A tryptophan in a helix of the calponin-homology domain of Caenorhabditis elegans Nuclear anchorage protein 1 was the most distinctive residue of the target site, its broad indole ring accompanied by leucines, an isoleucine and an arginine. A ranked series of antibody Fv variants was compared against this surface. All structures and binding outcomes described here came from computation, and none was measured.

Target sequence: KAQKNTFTRWINFHLEEHSSSGRIEDLFEDIRDGVLLCHLIEVLTGEALAVHKGRVSKRVHHIANLTTALTVLRRRGLELINNNAADIADGNPRIVLGLIWQIILHFQ

Starting Fv: VH: QITLKESGPTLVKPTQTLTLTCTFSGFSGSFSRIAASWIRQPPGKALEWLASILTPRLIFYNPSLKSRLTVTKDTSKNQVVLTMTNMDPVDTATYYCARNDEFYFDYWGQGTLVTVSS VL: DIQMTQSPSSLSTSVGDRVTITCRASQDIGNLLAWYQQKPGKAPKLLIYDASTLQSGVASRFSGSGSGTDFTFTISSLQPEDVATYFCQQGYYWPMTFGQGTKLEIK

Folding the sequences together gives this model.
């Protein structure tokens, strides 16, 4: 019933097309390191993104991945005025849900 | 300025199917990027969300009414269409379409009063 | 379903007065809360979203605060054109739900 569950199913449907990606199990936690978001964007755009994969344990790497993802989305024309990498790295529910909403509308 | 306008019958008999159309105009960009909702308000009562449509294949329905509702999005006509089956006098309400700004409704049509009576 | 309970159900006060309306969600909705104004015979108008962010074009006398389950809507100095019914709405859960409304009148 929570909106996060619907968005999780949508994301995972697309991640099935990614040859080396994992899946979202807990949206607000699993998006924080930026890896799955970058993989989603690779599937949706066909672009390769420079992702810090593997054992991503530091906030600086999370921010780098999220910044990469947001940069590509903005270049593709998404208006992400109130989105920043720090809030997504913190797992902010409002920011994360809004981001996914905009991605769905843009790429459908 | 974006404008939404509901159209359809104002009087429906019990058991009949209601079809309402919301026509969008004045927006910039592609209609495919517009998410829309249907919301109703019985006279003197609270607003009730019926459905939201983000894409032609991603539609959310109020669970209490899901079996009776169908919403479609026609990008060639800039329209969103609500179909509600088996109408009953308790469904008498003003029906609004609205644009979603994510989780909120930033632009609304003027609404259309639909009366269900024999 | 998330019940949104507004208080008071009606309010009568004077021009220039400070008006406070509260909205309580039956579960934690973060800050995914909006406030709408509805005048008789008209569609609702979005005033505030994300609990405290003023919609573009809305007068600065309107404000909102709160998070979680308890939210407050304030008109700092009531104007004659503010006579209306005010609704809160949560956007965190399906179905999206509205408060029952607060009817604001001038004495």
């Amino acid at each position: 019933k929570a909106q996060k569950n619907t968005f999780t199913r949508w994301i995972n449907f697309h991640l099935e097309e990614h040859s080396s990606s994992g899946r979202i199990e807990d949206l607000f936690e699993d998006i924080r390191d930026g890896v799955l978001l970058c993989h989603l964007i690779e599937v949706l755009t066909g672009e390769a993104l420079a992702v810090h994969k593997g054992r991503v344990s530091k906030r600086v790497h999370h921010i780098a991945n999220l910044t990469t993802a947001l940069t590509v989305l903005r270049r593709r024309g998404l208006e992400l005025i109130n989105n920043n990498a720090a809030d997504i790295a913190d797992g902010n529910p409002r920011i994360v849900l809004g981001l996914i909403w905009q991605i769905i509308l843009h790429f459908q | 300025q974006i404008t939404l306008k509901e159209s359809g019958p104002t009087l429906v008999k019990p058991t009949q199917t209601l079809t309402l159309t919301c026509t969008f105009s004045g927006f910039s960009g592609s209609f495919s990027r517009i998410a829309a909702s249907w919301i109703r308000q019985p006279p003197g009562k609270a607003l009730e969300w019926l459905a939201s449509i983000l894409t032609p294949r991603l539609i959310f329905y109020n669970p209490s009414l899901k079996s009776r509702l169908t919403v479609t999005k026609d990008t060639s006509k800039n329209q969103v269409v609500l179909t509600m089956t088996n109408m009953d006098p308790v469904d008498t309400a003003t029906y609004y379409c609205a644009r979603n700004d994510e989780f909120y409704f930033d632009y609304w049509g003027q609404g259309t009063l639909v009366t269900v009576s024999s | 379903d998330i019940q949104m309970t507004q208080s008071p159900s009606s309010l009568s006060t004077s021009v220039g007065d400070r008006v406070t309306i509260t909205c309580r969600a039956s579960q934690d909705i973060g800050n995914l809360l909006a406030w709408y104004q509805q005048k008789p015979g008209k569609a609702p108008k979005l005033l505030i979203y994300d609990a405290s962010t003023l919609q573009s074009g809305v007068a600065s006398r309107f404000s909102g605060s709160g998070s979680g389950t308890d939210f407050t809507f304030t008109i700092s100095s009531l104007q004659p054109e503010d006579v209306a019914t005010y609704f809160c709405q949560q956007g965190y859960y399906w179905p999206m739900t509205f408060g029952q409304g607060t009817k604001l009148e001038i004495k």

Residues were numbered sequentially along each chain, without an antibody numbering scheme. In the starting model, VH covered that tryptophan, Trp101, and reached the target's C-terminal end. VL CDR3 lay along target Lys1 to Gln3, and both chains met target Arg94. Each variant was made from the best design so far and compared with it, and its swaps were carried forward only where stated.

## Variant 1: VH L54I and VL L32F

VH L54I altered a CDR2 leucine lying against target Trp101 and Leu105, and VL L32F replaced a CDR1 leucine touching target Arg94. The pair was predicted to boost binding greatly, and both swaps were kept. VL Phe32 spanned target Pro93, Arg94 and Leu97, while VH Ile54 retained only Trp101. Elsewhere, VL Tyr92 reached target Ala2 and Phe28, VL Trp94 hydrogen-bonded to target Thr6, and VH Phe103 left Trp101. Broader nonpolar coverage by the new ring was a plausible cause, although neither swap was tested alone.

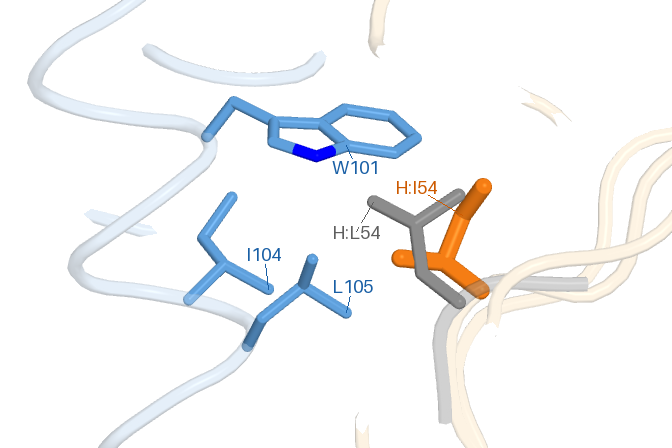
VH L54I beside target Trp101, Ile104 and Leu105, with the old side chain gray, the new one orange and target residues blue. Throughout, dashed lines are the polar contacts of just the one model drawn; some don't hold up in repeat predictions, and the text doesn't count them.

## Variant 2: VH F60Y and E102D

VH F60Y added a hydroxyl to a CDR2 ring resting on target Thr6. VH E102D shortened a CDR3 glutamate that formed a salt bridge with target Arg94, touched Trp101 and hydrogen-bonded to target Gln102. Predicted binding diminished sharply, and the complex could not be modelled reliably. The shorter acid may have fallen short of its partners, or the hydroxyl may have crowded Thr6.

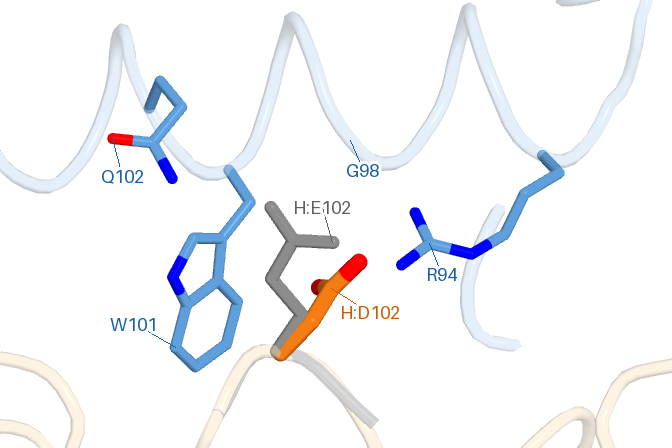
VH E102D, laid onto the earlier design's pose, with target Arg94, Trp101 and Gln102.

## Variant 3: VH F60M

VH F60M exchanged the ring on target Thr6 for a flexible thioether. This swap was predicted to boost binding and joined the best design so far. Methionine still touched Thr6, and VH Arg33 gained a hydrogen bond to target His106, although VH Glu102 lost its bond to target Gln102 and VL Tyr92 left target Phe28. A slimmer side chain perhaps let the neighbouring loops settle more comfortably.

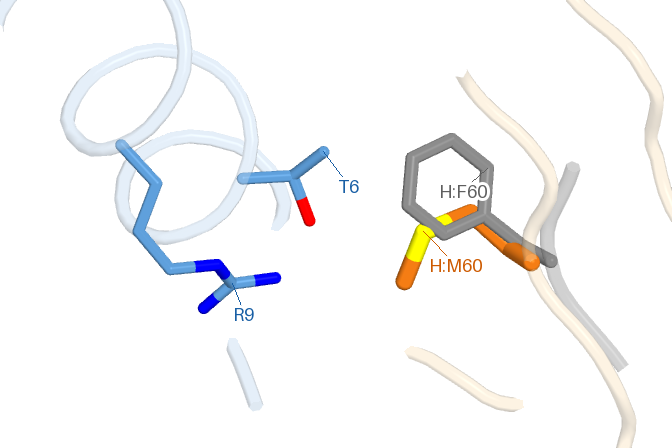
VH F60M beside target Thr6 and Arg9.

## Variant 4: VH R33V and F103W

VH R33V removed the CDR1 arginine that lay against target His106 and hydrogen-bonded to it. VH F103W enlarged the CDR3 phenylalanine nestled among target Gln3, Phe7, Arg94 and Leu97. Together they were predicted to diminish binding severely, and no dependable pose emerged. An indole may have been too large for the space between the target helices, while valine could not supply the arginine's hydrogen bond.

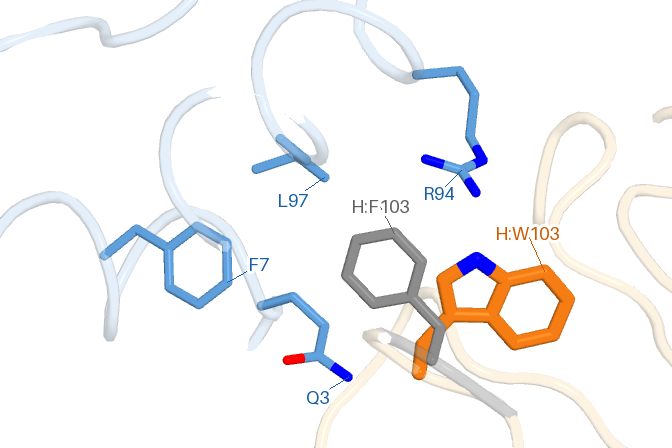
VH F103W, laid onto the earlier design's pose, among target Gln3, Phe7, Arg94 and Leu97.

## Variant 5: VH R33T

VH R33T put a short polar residue in place of the arginine on target His106. The swap was predicted to diminish binding. Threonine only grazed target Leu105 and Gln108, and a restored hydrogen bond from VH Glu102 to target Gln102 did not compensate. The arginine's long reach to His106 therefore appeared useful.

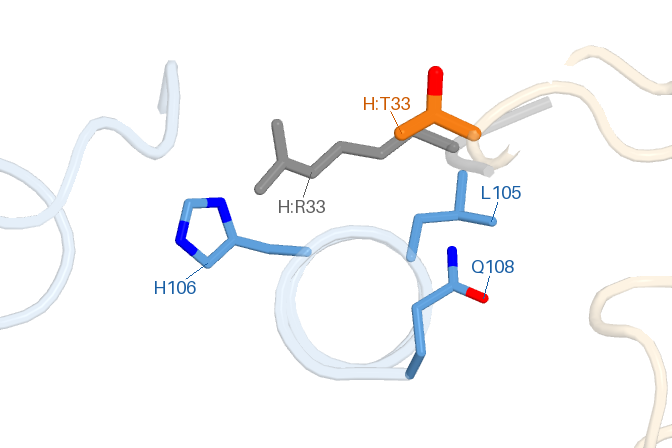
VH R33T near target Leu105, His106 and Gln108.

## Variant 6: VH T55S with VL Y92W and W94F

VH T55S trimmed a threonine touching target Gln108. VL Y92W replaced a tyrosine on target Ala2 and Leu97, and VL W94F replaced a tryptophan that lay against target Lys1 and Gln3 and hydrogen-bonded to Thr6. Binding was predicted to diminish greatly. The serine still met Gln108 and the VL backbone hydrogen bonds survived, but VL Trp92 traded Ala2 for target Phe28, and VH Phe103 lost target Phe7. VL Phe94, lacking an indole NH, made no bond to Thr6, which probably contributed.

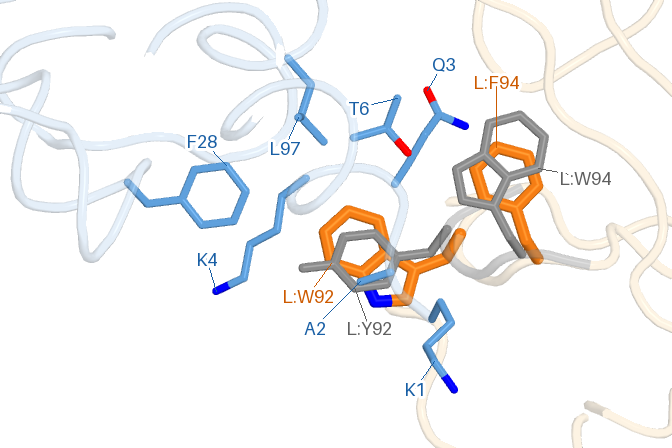
VL Y92W and W94F with target Lys1, Ala2, Gln3, Thr6, Phe28 and Leu97.

## Variant 7: VH F103D

VH F103D substituted a small acid for the ring among target Gln3, Phe7, Arg94 and Leu97. This swap alone was predicted to diminish binding drastically, leaving no trustworthy model of the complex. Despite the nearby arginine, the pocket seemed to need nonpolar bulk, and burying a carboxylate beside Phe7 and Leu97 would be costly.

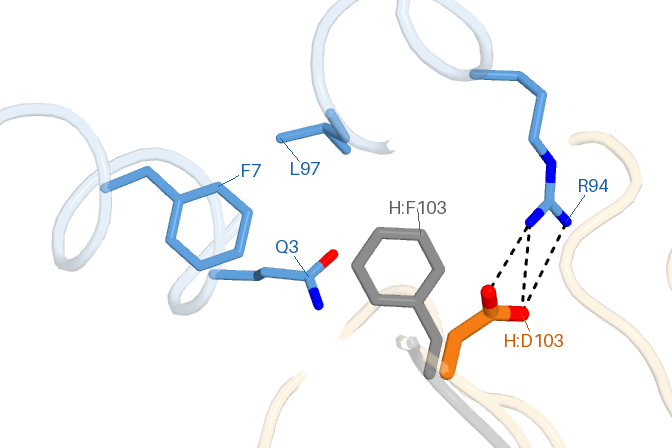
VH F103D among target Gln3, Phe7, Arg94 and Leu97.

## Variant 8: VH P56Q and VL G91K

VH P56Q replaced a CDR2 proline that skimmed target Gln108, and VL G91K added a long, charged side chain to a glycine whose backbone hydrogen-bonded to target Gln3. The prediction was for greatly diminished binding, with the Fv's placement uncertain. There may have been no room for lysine so close to the target, and losing the proline may have loosened its loop.

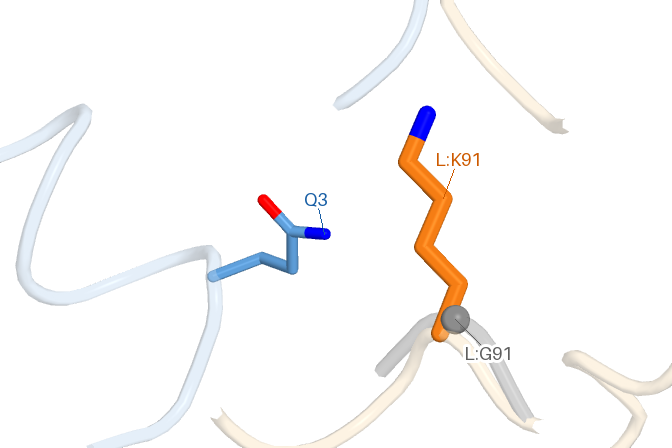
VL G91K, laid onto the earlier design's pose, beside target Gln3.

## Variant 9: VH L58V and F103Y

VH L58V shortened a leucine on target Ile104, while VH F103Y added a hydroxyl to the ring beside target Phe7 and Leu97. These swaps were predicted to diminish binding markedly, and the bound arrangement was unresolved. A buried hydroxyl without a partner could have been responsible, as could valine's shorter reach.

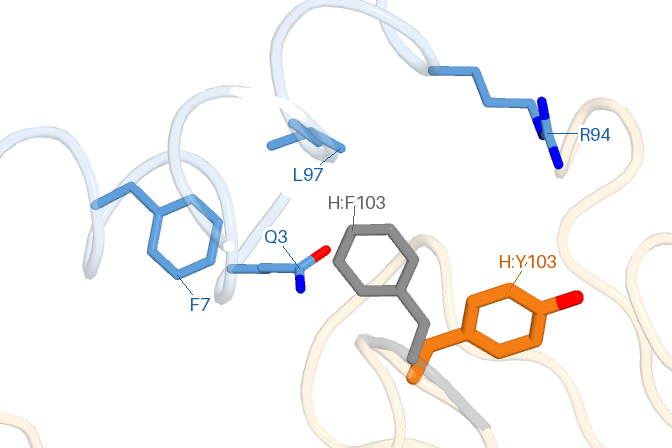
VH F103Y among target Gln3, Phe7, Arg94 and Leu97.

## Variant 10: VH R33T and M60Q with VL G91H

VH R33T and M60Q changed the residues on target His106 and Thr6, respectively, and VL G91H changed the glycine bonded to target Gln3. Computed binding diminished steeply, and no new contacts could be assigned with confidence. R33T had already been unfavourable alone, and a histidine crowded against the target's N-terminal end may have added to the cost.

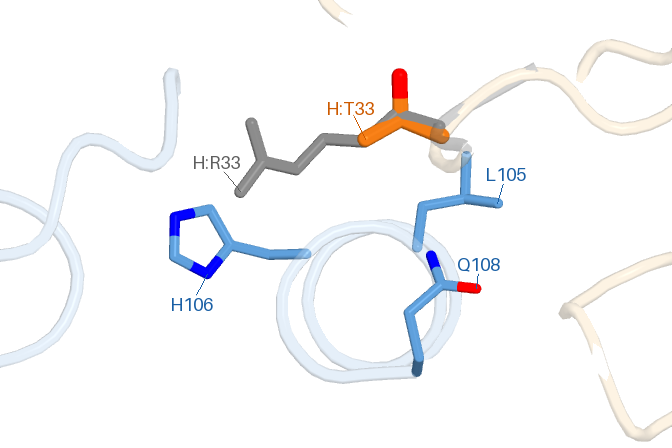
VH R33T, laid onto the earlier design's pose, near target Leu105, His106 and Gln108.

## Variant 11: VH N100F

VH N100F placed an aromatic ring where a CDR3 asparagine touched target Trp101. Predicted binding was essentially unchanged, so the asparagine stayed. The phenylalanine also lay on Trp101, and the VH Glu102 backbone gained a hydrogen bond to target Gln3, but VH Phe103 lost target Phe7. These shifts may have cancelled out.

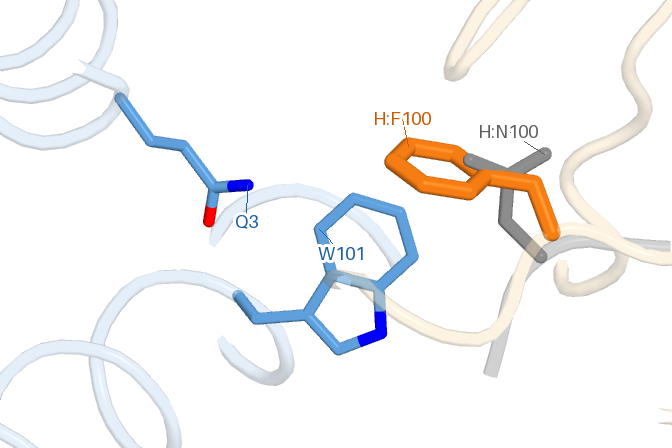
VH N100F beside target Gln3 and Trp101.

## Variant 12: VH N100K and Y104R with VL G30Y

VH N100K put a charge at the same position on target Trp101, while VH Y104R and VL G30Y changed residues with no persistent target contact. The combination was predicted to diminish binding heavily. VH Lys100 left Trp101 and merely brushed target Thr45, the other new side chains found no stable partner, and VH Arg33 lost its hydrogen bond to target His106. Extra positive charge in a loop facing target Arg94 may have displaced the Fv.

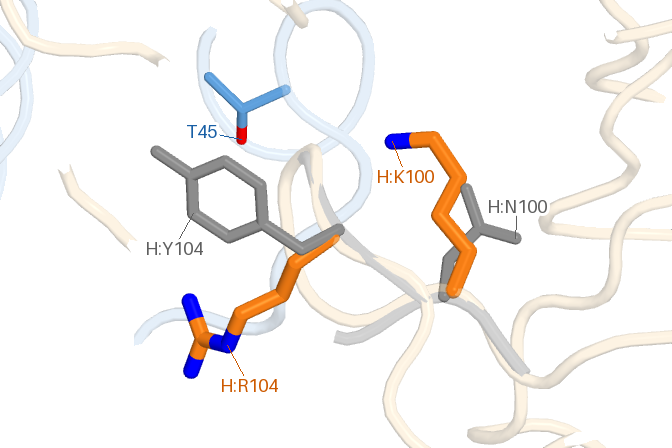
VH N100K and Y104R with target Thr45, the old binder laid onto the new pose.

## Variant 13: VH F103Y and VL N31G

VH F103Y changed the ring beside target Phe7 and Leu97, and VL N31G removed a side chain in marginal contact with target Arg94. Binding was predicted to diminish sharply, with no credible pose. A second such result with a different companion swap pointed towards the tyrosine hydroxyl, although glycine could also have made VL CDR1 too flexible.

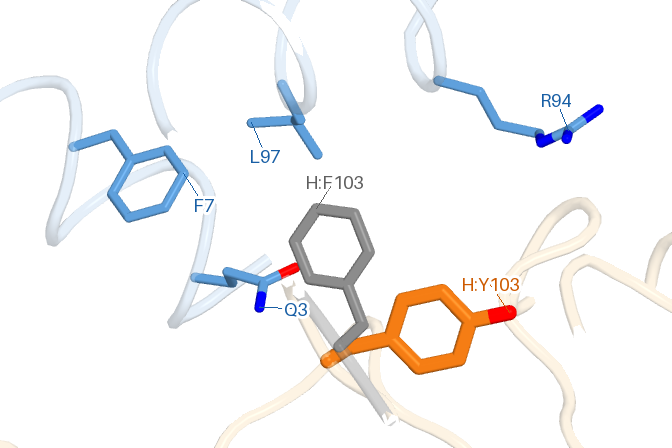
VH F103Y with target Gln3, Phe7, Arg94 and Leu97.

## Variant 14: VH M60N and E102Q with VL G30Y

VH M60N shortened the residue on target Thr6, VH E102Q neutralised the glutamate paired with target Arg94, and VL G30Y added a ring where there had been no lasting contact. This variant was predicted to boost binding, and all three swaps were carried forward. VH Gln102 hydrogen-bonded to Arg94 and stayed on target Trp101, whereas VH Asn60 scarcely reached Thr6. VL Tyr30 settled against target Pro93, and VL Tyr92 regained target Phe28. The salt bridge thus seemed dispensable here. Aromatic packing on proline may have helped, but no swap was isolated, and the same tyrosine had found no partner in variant 12.

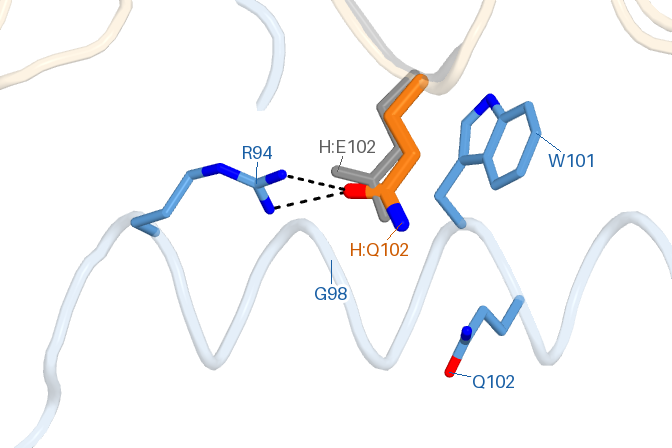
VH E102Q with target Arg94, Gly98, Trp101 and Gln102.

## Variant 15: VH S32Y and R33F

VH S32Y enlarged a serine whose backbone hydrogen-bonded to target Gln108, and VH R33F replaced the arginine on target His106. The two swaps were predicted to diminish binding greatly, and the Fv could not be placed with confidence. Phenylalanine could not reproduce the arginine's hydrogen bond, and adjacent rings may have distorted CDR1.

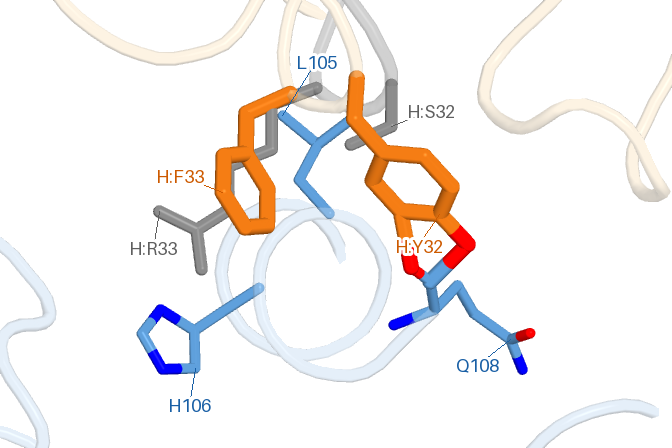
VH S32Y and R33F, laid onto the earlier design's pose, near target Leu105, His106 and Gln108.

## Variant 16: VL F32E and D50Q

VL F32E put an acid in place of the ring covering target Pro93, Arg94 and Leu97, and VL D50Q neutralised the CDR2 aspartate salt-bridged to Arg94. Predicted binding was strongly diminished. VL Glu32 made no sustained contact, and VL Gln50 touched Arg94 without the charge pairing. VH Gln102 lost its bond to Arg94 and VH Phe103 slipped off Arg94 and Leu97, although VH Leu58 gained target Trp10. The ring and aspartate together had probably held the arginine in place for both chains.

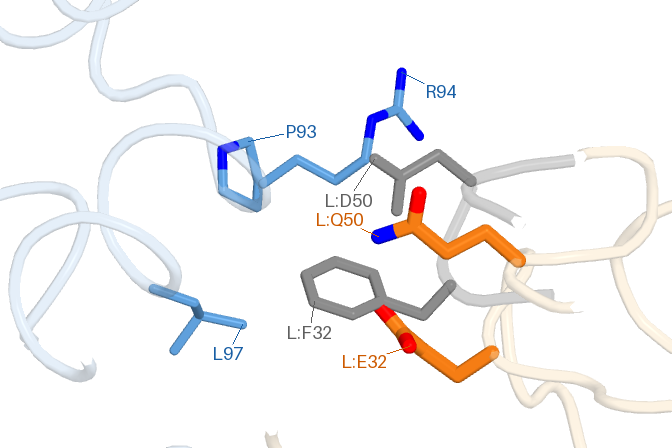
VL F32E and D50Q beside target Pro93, Arg94 and Leu97.

## Variant 17: VH F103Y with VL G91A and W94D

VH F103Y altered the ring beside target Phe7 and Leu97, VL G91A added a methyl group at the backbone contact with target Gln3, and VL W94D removed the indole on target Gln3 and Thr6. The set was predicted to diminish binding severely and gave no reliable structure. Disturbance of both the pocket and the N-terminal contacts was plausible, but the effects could not be separated.

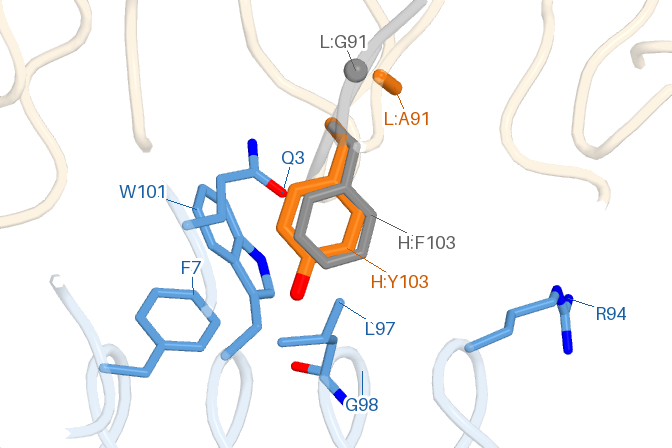
VH F103Y and VL G91A with target Gln3, Phe7, Arg94, Leu97 and Trp101.

## Variant 18: VL Y92W and W94F

VL Y92W replaced the tyrosine on target Ala2, Phe28 and Leu97, and VL W94F replaced the tryptophan on target Gln3 and Thr6. The pair was predicted to diminish binding greatly. The backbone hydrogen bonds persisted, but VL Trp92 lost Ala2 and VL Phe94 lacked the bond to Thr6. VL Tyr30 and Phe32 left target Pro93, and VH Phe103 left target Phe7. New contacts from VH Leu58 to target Trp10 and VL Tyr93 to target Lys1 did not compensate. The original rings apparently seated the surrounding loops, and their replacement could explain variant 6 without VH T55S.

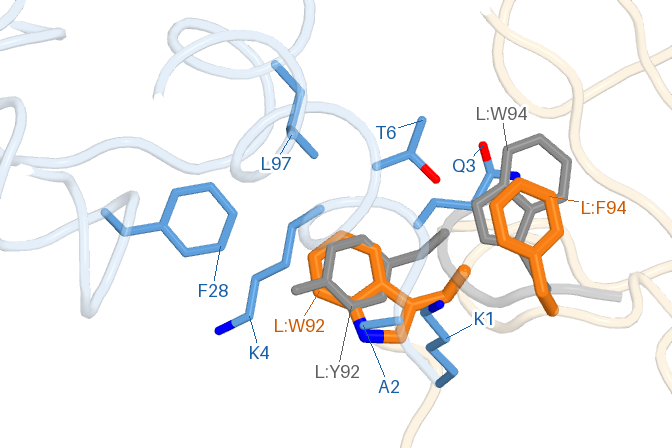
VL Y92W and W94F beside target Lys1, Ala2, Gln3, Thr6, Phe28 and Leu97.

## The resulting design and the target's preferences

Variant 14 was the best overall, carrying VH L54I, F60N and E102Q with VL G30Y and L32F. Its interface was modelled with confidence, and its predicted binding was far better than that of the start.

Final Fv: VH: QITLKESGPTLVKPTQTLTLTCTFSGFSGSFSRIAASWIRQPPGKALEWLASIITPRLINYNPSLKSRLTVTKDTSKNQVVLTMTNMDPVDTATYYCARNDQFYFDYWGQGTLVTVSS VL: DIQMTQSPSSLSTSVGDRVTITCRASQDIYNFLAWYQQKPGKAPKLLIYDASTLQSGVASRFSGSGSGTDFTFTISSLQPEDVATYFCQQGYYWPMTFGQGTKLEIK

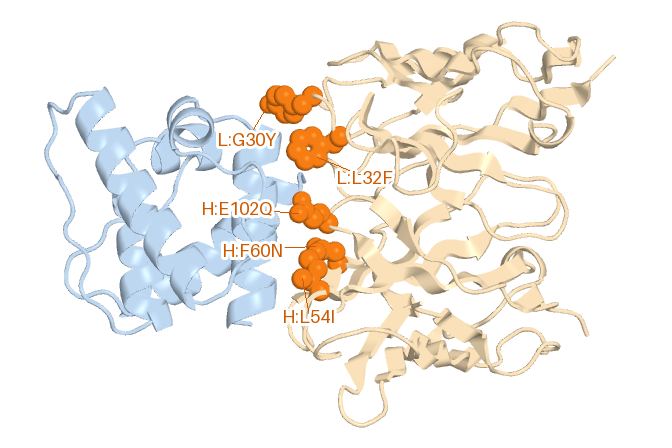
The whole final complex, with the target pale blue, the binder pale orange and side chains that differ from the start as orange spheres.

The predictions favoured a closely fitted aromatic core, with phenylalanine at VH 103 against target Phe7 and Leu97, and VL Phe32 and Tyr30 over target Pro93. Target Arg94 was best served by that nonpolar cover together with an acid at VL 50 and a long hydrogen-bonding side chain, not necessarily charged, at VH 102. Along the target's N-terminal end, the preferred arrangement combined backbone hydrogen bonds with glycine at VL 91, tyrosine at VL 92 and tryptophan at VL 94. At the other end, arginine at VH 33 supplied the reach to target His106. Target Trp101 was adequately covered by VH Ala35 and Gln102, with no gain from a ring at VH 100, and VH 60 did not need to be aromatic.

The clearest changes to avoid were an acid at VH 103 and a short replacement for VH Arg33, each unfavourable alone. On the evidence of combined swaps, the predictions also disfavoured tyrosine or tryptophan at VH 103, a side chain at VL 91, added positive charge in VH CDR3, resized rings in VL CDR3, and removal of the VL ring and acid around target Arg94.